User: A helical phenylalanine, followed by a second phenylalanine and a proline, marks a greasy patch on our target, a glutathione S-transferase from Chlamydomonadales. The binder is a 73-residue, three-helix miniprotein.

Target sequence: MQTLRSTTASSGRVAPQRMAPTARPRRSTVAVRAAAIKLYTNPGSRGKITEWYLAELGVDHELVYLDMRKGDHKTPAFLAINPFGKVPAMVDGDLPLFESGAILLHLANKYGKLSPDALGTAAQWTLFANSTLSEAFFNDRQRPTQMPIMLSTLNDILSKKPFLAGNEFSVGDIAVGSYLLYLPLFFPDMDLTKFPKVWEYMKTISARPTCPAPYKEAMADAMEAAAQRQGGGSVMSKLFGGKK

Starting binder: SAKEAAVERLYVLLLVLFISLKDDDPSEAKKVEAKIKKFEREVGKMTVDEQLASVKKIREDTQQFLMDTFDSL

Computed backbone of the complex, before any changes:
């Protein structure tokens, strides 16, 4: 993940240009300025979830990185997009929107061309991820009891189909998959191989070219750790100059 | 040993967290880098238990900083 992803929106096209925060555009080419979607994000936030889906859809967009130390999230311009001052937040043409799950559903509906039933399944998984799964993983009081239940149930579901909506990767996998991939990022000593269908699924989705780098890197480290439990080589001798 | 493997795993994952922190907060990243470099200079003089405690502490503090940011944004 690089900080060089700033772009500019097309001039004269959209009403919300006055609402755009003090982003630092890298370029102002005509092609970049045609993008209707601006995603407001920060590397330390849940913005990776929505960045991933935009990459999967291949729709034109601008990533606007907010510097929270400078108060970018507290300016009147940004508060007009998200009055709660949090990221991710998005503007799609004239529509400002916040909540990662709501952004995912909006993108899936408008750019994913889902049937009504497929949109219902997308809502099921995005709402589950944002509410139930988020609490089960990141509420310290719930995690010891709720995480094993969630992982066991997801393991059973994934034993029957390769992706959450069936045979194809879709927005539900972005929503749930992102939270699964946060586990090796935040809890690198957790042994997820105890849930083999979840583990296989995590390997599969993290291998996608569009998967954000921090997810890929944490998953690669988790895969190496699992291999070392089966007798892999010592990283310490390589890193600290210990010779064998 | 299992403790040596744990030290190695935590050290690698600390480096992953540090790379993410460099992008997010260069000033905090410099503080963490100094702690990593001190660990690297001193690791050969430490017992395995001391290595584990040291790398675990640095990683947990770095992880907590990133999680606090994640929860606040």

How are swaps in the binder judged?

Advisor: Every structure and change in binding here is computed from modelled interfaces rather than measured. Each variant is built on the working design, the best so far, and compared with it.

User: Rate M67I as positive, negative, or null for predicted affinity.

Advisor: Negative, most likely. The swap puts a branched side chain in the binder's third helix. Neither version settles reliably on the target, so contacts cannot explain the drop. The start remains the working design.

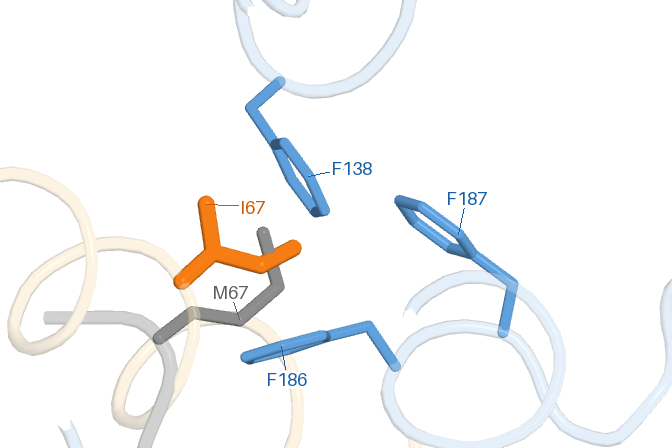
M67I near target Phe138, Phe186 and Phe187, with the old side chain gray, the new one orange and target residues blue. Each close-up shows one of several predicted models, with close polar atoms joined by dashes; the description keeps to bonds found in a majority of the models.

User: Does L66F weaken or strengthen the modelled association?

Advisor: It is predicted to weaken it. An aromatic ring replaces leucine in the third helix, but the binder's placement is uncertain either way, leaving the cause unclear. Leucine stays.

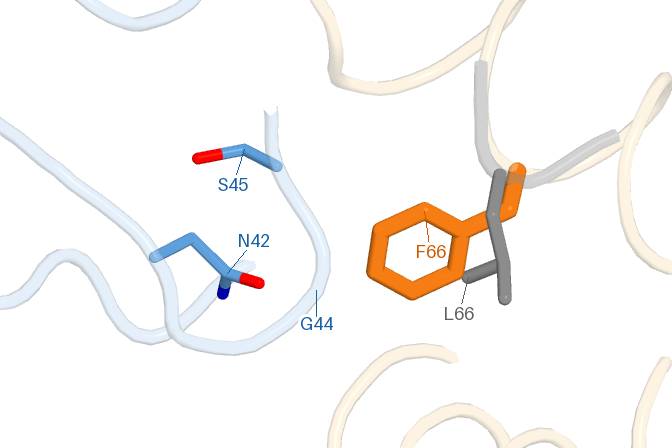
L66F near target Asn42, Gly44 and Ser45, with the old binder laid onto the new pose.

User: If we swap in L73Y, is the binder expected to hold on any differently?

Advisor: Yes, it is predicted to hold on better. With leucine at its tail end, the binder has no dependable placement. Tyrosine there rests against target Asn42, Gly44, Ser45 and Met68, and its backbone hydrogen-bonds to that of target Val87. The broad ring plausibly fits this mostly loop-lined spot and anchors the tail. L73Y enters the working design.

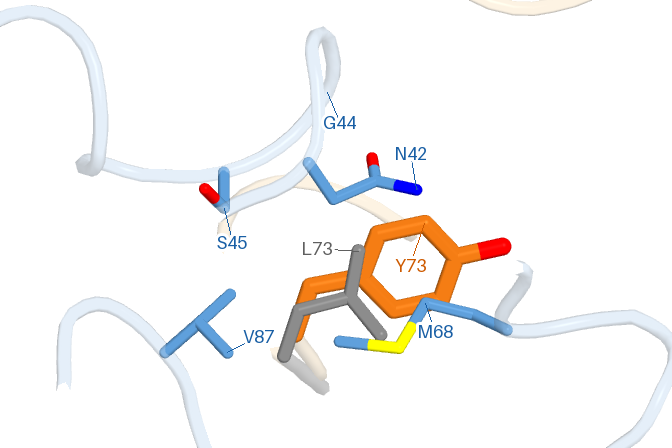
L73Y with target Asn42, Gly44, Ser45, Met68 and Val87.

User: Were the binder to carry L13Y, how would it fare?

Advisor: Likely far worse than the working design. Leu13, in the binder's first helix, lies against target Pro188 and Asp189. With tyrosine, the model no longer places the binder reliably, perhaps because the larger ring crowds that target loop. Leucine stays.

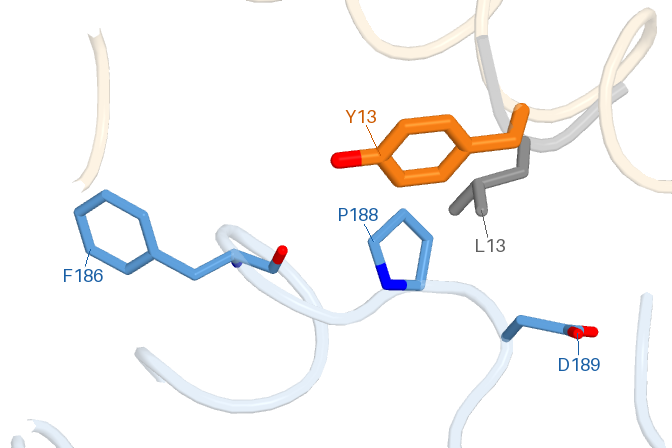
L13Y laid onto the earlier design's pose, beside target Phe186, Pro188 and Asp189.

User: Is the K22I variant predicted to bind more tightly than the working design?

Advisor: No, far less tightly, by prediction. Binder Lys22, in the first helix, has no lasting target partner, yet isoleucine leaves the whole placement in doubt. The contacts do not explain this, and lysine is retained.

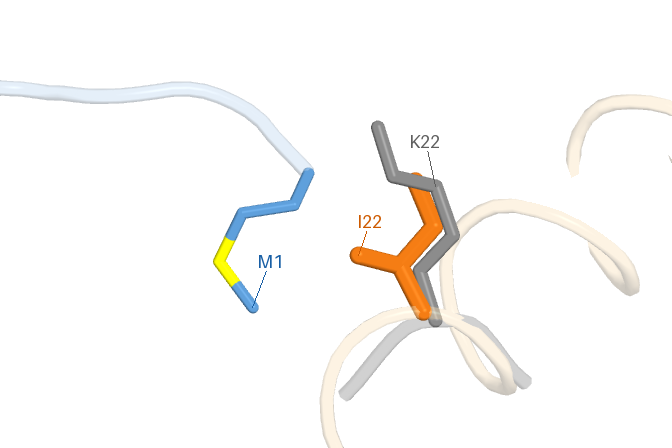
K22I laid onto the earlier design's pose, with target Met1.

User: How does I19F rate for computed affinity: positive, negative, or null?

Advisor: Null, most likely. Neither side chain at this first-helix position steadily engages the target, so the ring seems to add nothing useful. Elsewhere, binder Val7 loses contact with target Phe240, at no evident cost. The working design is unchanged.

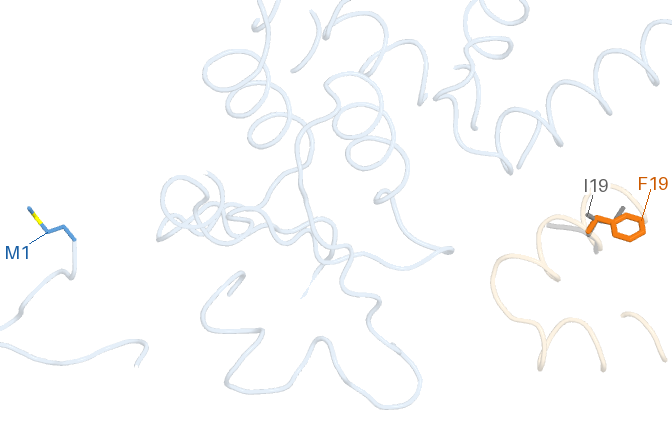
I19F with target Met1.

User: Does Q63I weaken or strengthen the predicted association?

Advisor: It weakens it greatly in the model. Binder Gln63, in the third helix, hydrogen-bonds to the backbone of target Phe186 and leans on Phe187. Isoleucine's side chain cannot make that bond, a possible reason the variant finds no convincing placement. The swap is dropped.

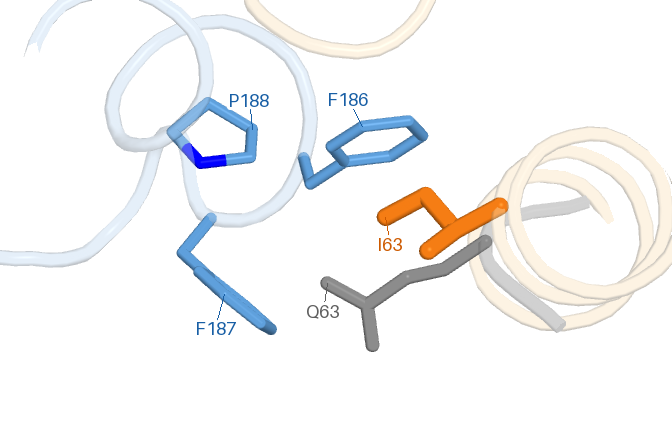
Q63I with target Phe186, Phe187 and Pro188.

User: With Q63M instead, does the modelled hold change?

Advisor: Yes, the binder is predicted to lose much of its hold, and its placement is again unresolved. Methionine is unbranched and close to glutamine in size, but lacks the amide. Together, the two swaps suggest that the hydrogen bond matters more here than greasy bulk. Glutamine stays.

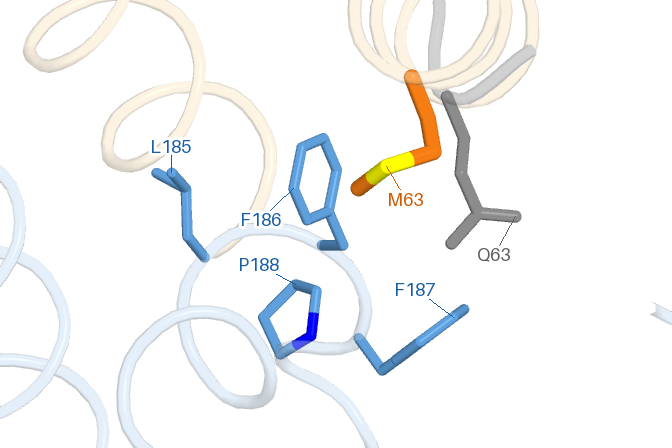
Q63M with target Leu185, Phe186, Phe187 and Pro188.

User: How would a binder carrying R59Y fare?

Advisor: Likely better than the working design. Binder Arg59, in the third helix, makes no consistent contact, whereas tyrosine lies against target Pro188 and hydrogen-bonds to Asp189. Aromatic faces pair well with proline rings, and a hydroxyl can donate a hydrogen bond, so tyrosine may suit both features of this loop. R59Y is carried forward.

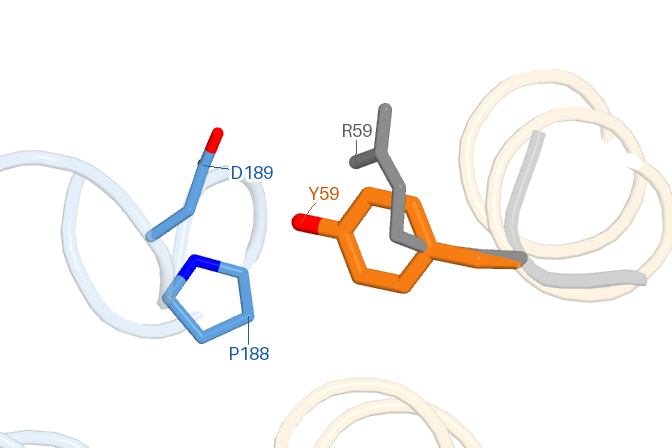
R59Y with target Pro188 and Asp189.

User: Does the S27E variant bind more tightly in the model?

Advisor: No, it is predicted to bind much less tightly. Binder Ser27, in the second helix, just grazes target Arg69, and glutamate forms no stable contact despite its complementary charge. Elsewhere, binder Tyr59 loses its hydrogen bond to target Asp189, while binder Gln63 and Phe70 come away from target Phe187 and Ser45, respectively. Such scattered losses suggest that the whole binder shifts. Serine stays.

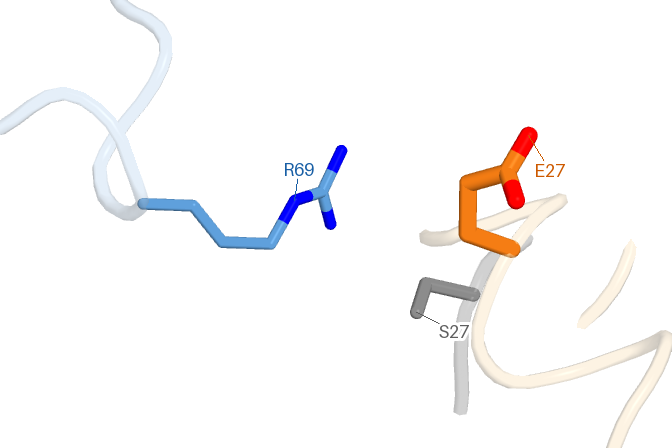
S27E with target Arg69.

User: Rate D71S for predicted affinity: positive, negative, or null.

Advisor: Strongly negative, most likely. Binder Asp71, late in the third helix, only brushes target Arg46 and Lys86, yet with serine the docking becomes uncertain. Both target residues are positively charged, so aspartate may supply an attraction that needs little direct contact. It is retained.

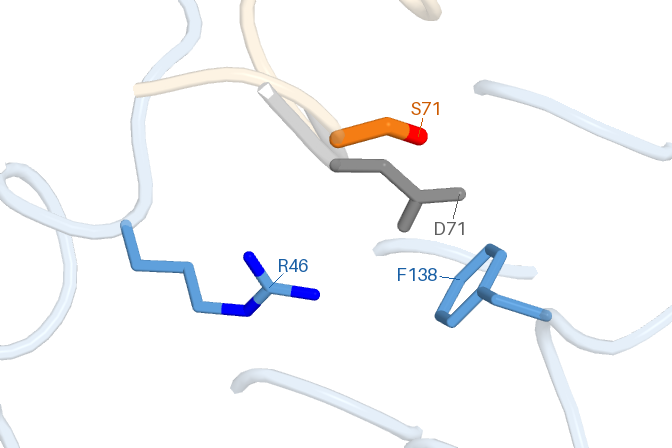
D71S with target Arg46 and Phe138.

User: Does F70L weaken or strengthen the computed association?

Advisor: It is predicted to weaken it sharply. From the third helix, binder Phe70 nestles among target Ser45, Arg46, Phe138, Tyr179, Tyr182 and Phe186, and its backbone hydrogen-bonds to Arg46. The leucine variant has no trustworthy placement. Leucine is also hydrophobic, but probably lacks the size and flat face this aromatic pocket needs. Phenylalanine stays.

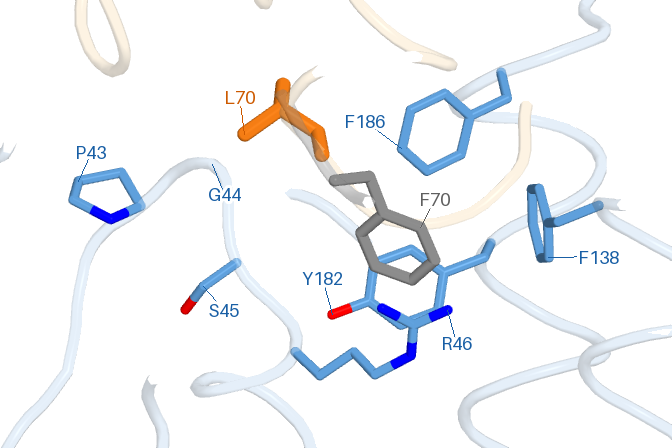
F70L laid onto the earlier design's pose, among target Ser45, Arg46, Phe138, Tyr182 and Phe186.

User: If we swap in M67W, is the predicted hold any different?

Advisor: Yes, the binder is expected to lose a great deal of its hold. In the working design, binder Met67 sits against target Phe186 and Phe187. Tryptophan leaves the complex ill defined, possibly because its rigid double ring is too bulky for the space. The swap is dropped.

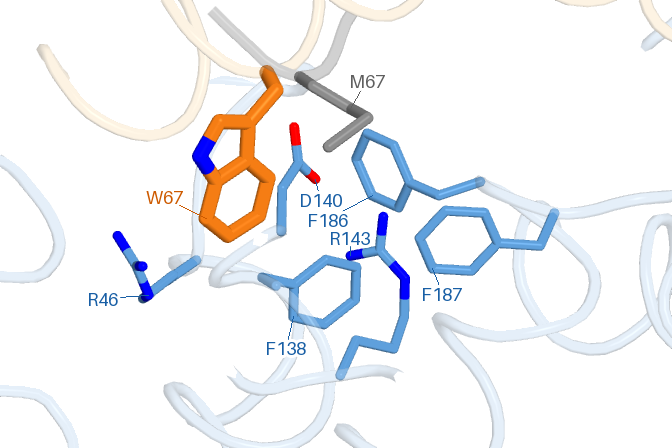
M67W with target Arg46, Phe138, Asp140, Arg143, Phe186 and Phe187.

User: Were the binder to carry D24V, how would it compare?

Advisor: Likely better than the working design. Binder Asp24, at the end of the first helix, touches target Pro43 and Gly44, while valine in this variant touches only Gly44. The contacts alone do not explain the gain, though a small nonpolar group may be easier to bury against this uncharged stretch than a carboxylate. D24V is kept.

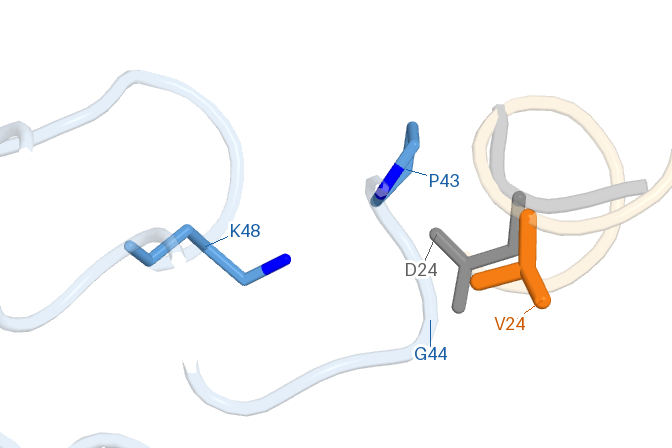
D24V with target Pro43, Gly44 and Lys48.

User: On the present working design, does M67I give tighter predicted binding?

Advisor: Yes, tighter in the model. Isoleucine meets target Phe186 and Phe187 just as methionine does, and binder Asp25 gains contact with target Arg69. The same swap ranks worse on the starting binder, so its value depends on context. Perhaps a stiffer hydrophobic side chain pays off only once the binder is well seated. M67I now joins the working design.

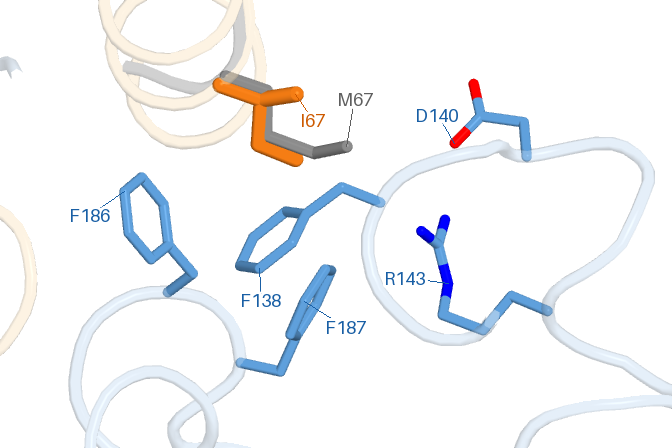
M67I with target Phe138, Asp140, Arg143, Phe186 and Phe187.

User: Is I19R positive, negative, or null for modelled affinity?

Advisor: Positive, most likely. Binder Ile19 now skims target Glu217, whereas arginine presses against it and forms salt bridges with both Glu217 and Asp221. Binder Tyr11 also picks up target Leu239. Since phenylalanine here makes no clear difference on an earlier working design, the benefit probably comes from a positive charge reaching this acidic helix. I19R is carried forward.

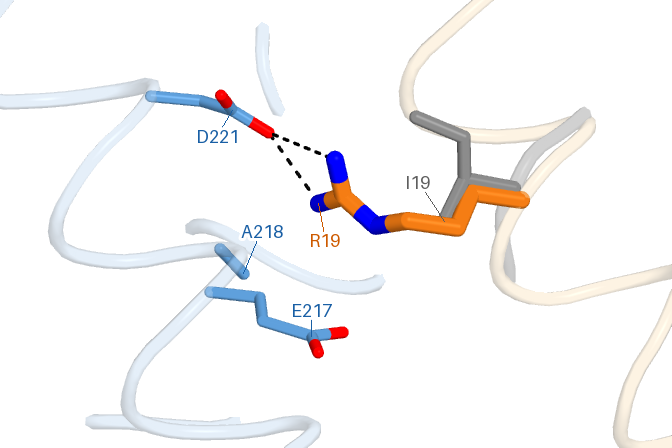
I19R with target Glu217, Ala218 and Asp221.

User: Does L17M weaken or strengthen the predicted association?

Advisor: It weakens it in the model. Binder Leu17, in the first helix, contacts target Phe186 and Pro188, but methionine keeps only Pro188. Binder Val16 and Arg19 also lose their packing against target Pro188 and Glu217, respectively. New contacts from binder Tyr11 and Val12 to target Met236 apparently do not compensate. Leucine's branched shape may seat the helix better, and it stays.

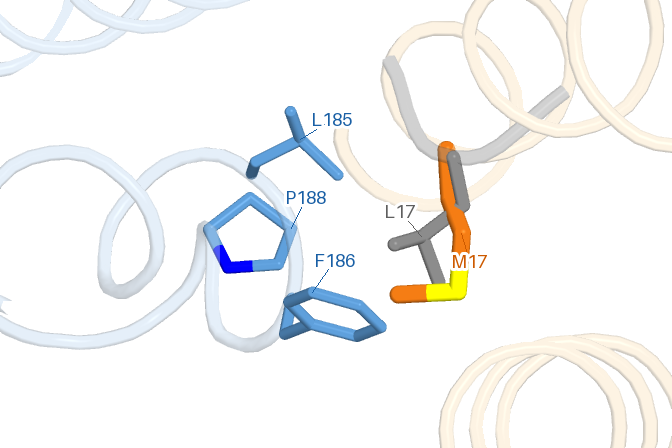
L17M with target Leu185, Phe186 and Pro188.

User: Which design is best overall?

Advisor: The one carrying I19R, D24V, R59Y, M67I and L73Y. It is predicted to bind far better than the start, and its interface is modelled with confidence.

Final binder: SAKEAAVERLYVLLLVLFRSLKDVDPSEAKKVEAKIKKFEREVGKMTVDEQLASVKKIYEDTQQFLIDTFDSY

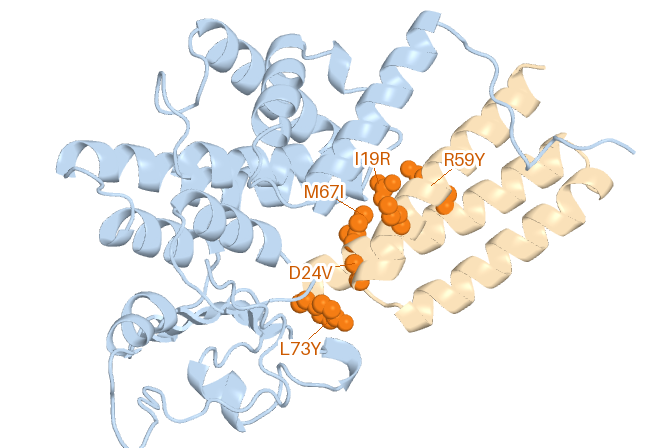
The final complex, with the target pale blue, the binder pale orange and the side chains that differ from the start as orange spheres.

User: What does this target want from a binder?

Advisor: The predictions favor close hydrophobic cover for target Phe186, Phe187 and Pro188, supplied by binder Leu13, Leu17, Leu66 and, once the binder is seated, Ile67. They also favor aromatic anchors on the binder: Phe70 in the pocket lined by target Phe138, Tyr182 and Phe186, Tyr73 beside target Asn42 and Met68, and Tyr59 at target Pro188 and Asp189.

Around these, the preferred side chains match the local chemistry. Binder Gln63 offers an amide to the target backbone, binder Arg19 pairs with target Glu217 and Asp221, and binder Asp71 sits near target Lys86. Binder Val24 gives target Gly44 a small nonpolar neighbor.

The predictions argue against large rings at binder positions 13 and 67, leucine at 70, methionine at 17, hydrophobic replacements at 63 and losing the charge at 71. Phenylalanine at 66 is also disfavored, at least on the starting binder. Even positions with little or no target contact call for caution, since K22I and S27E both bring large predicted losses.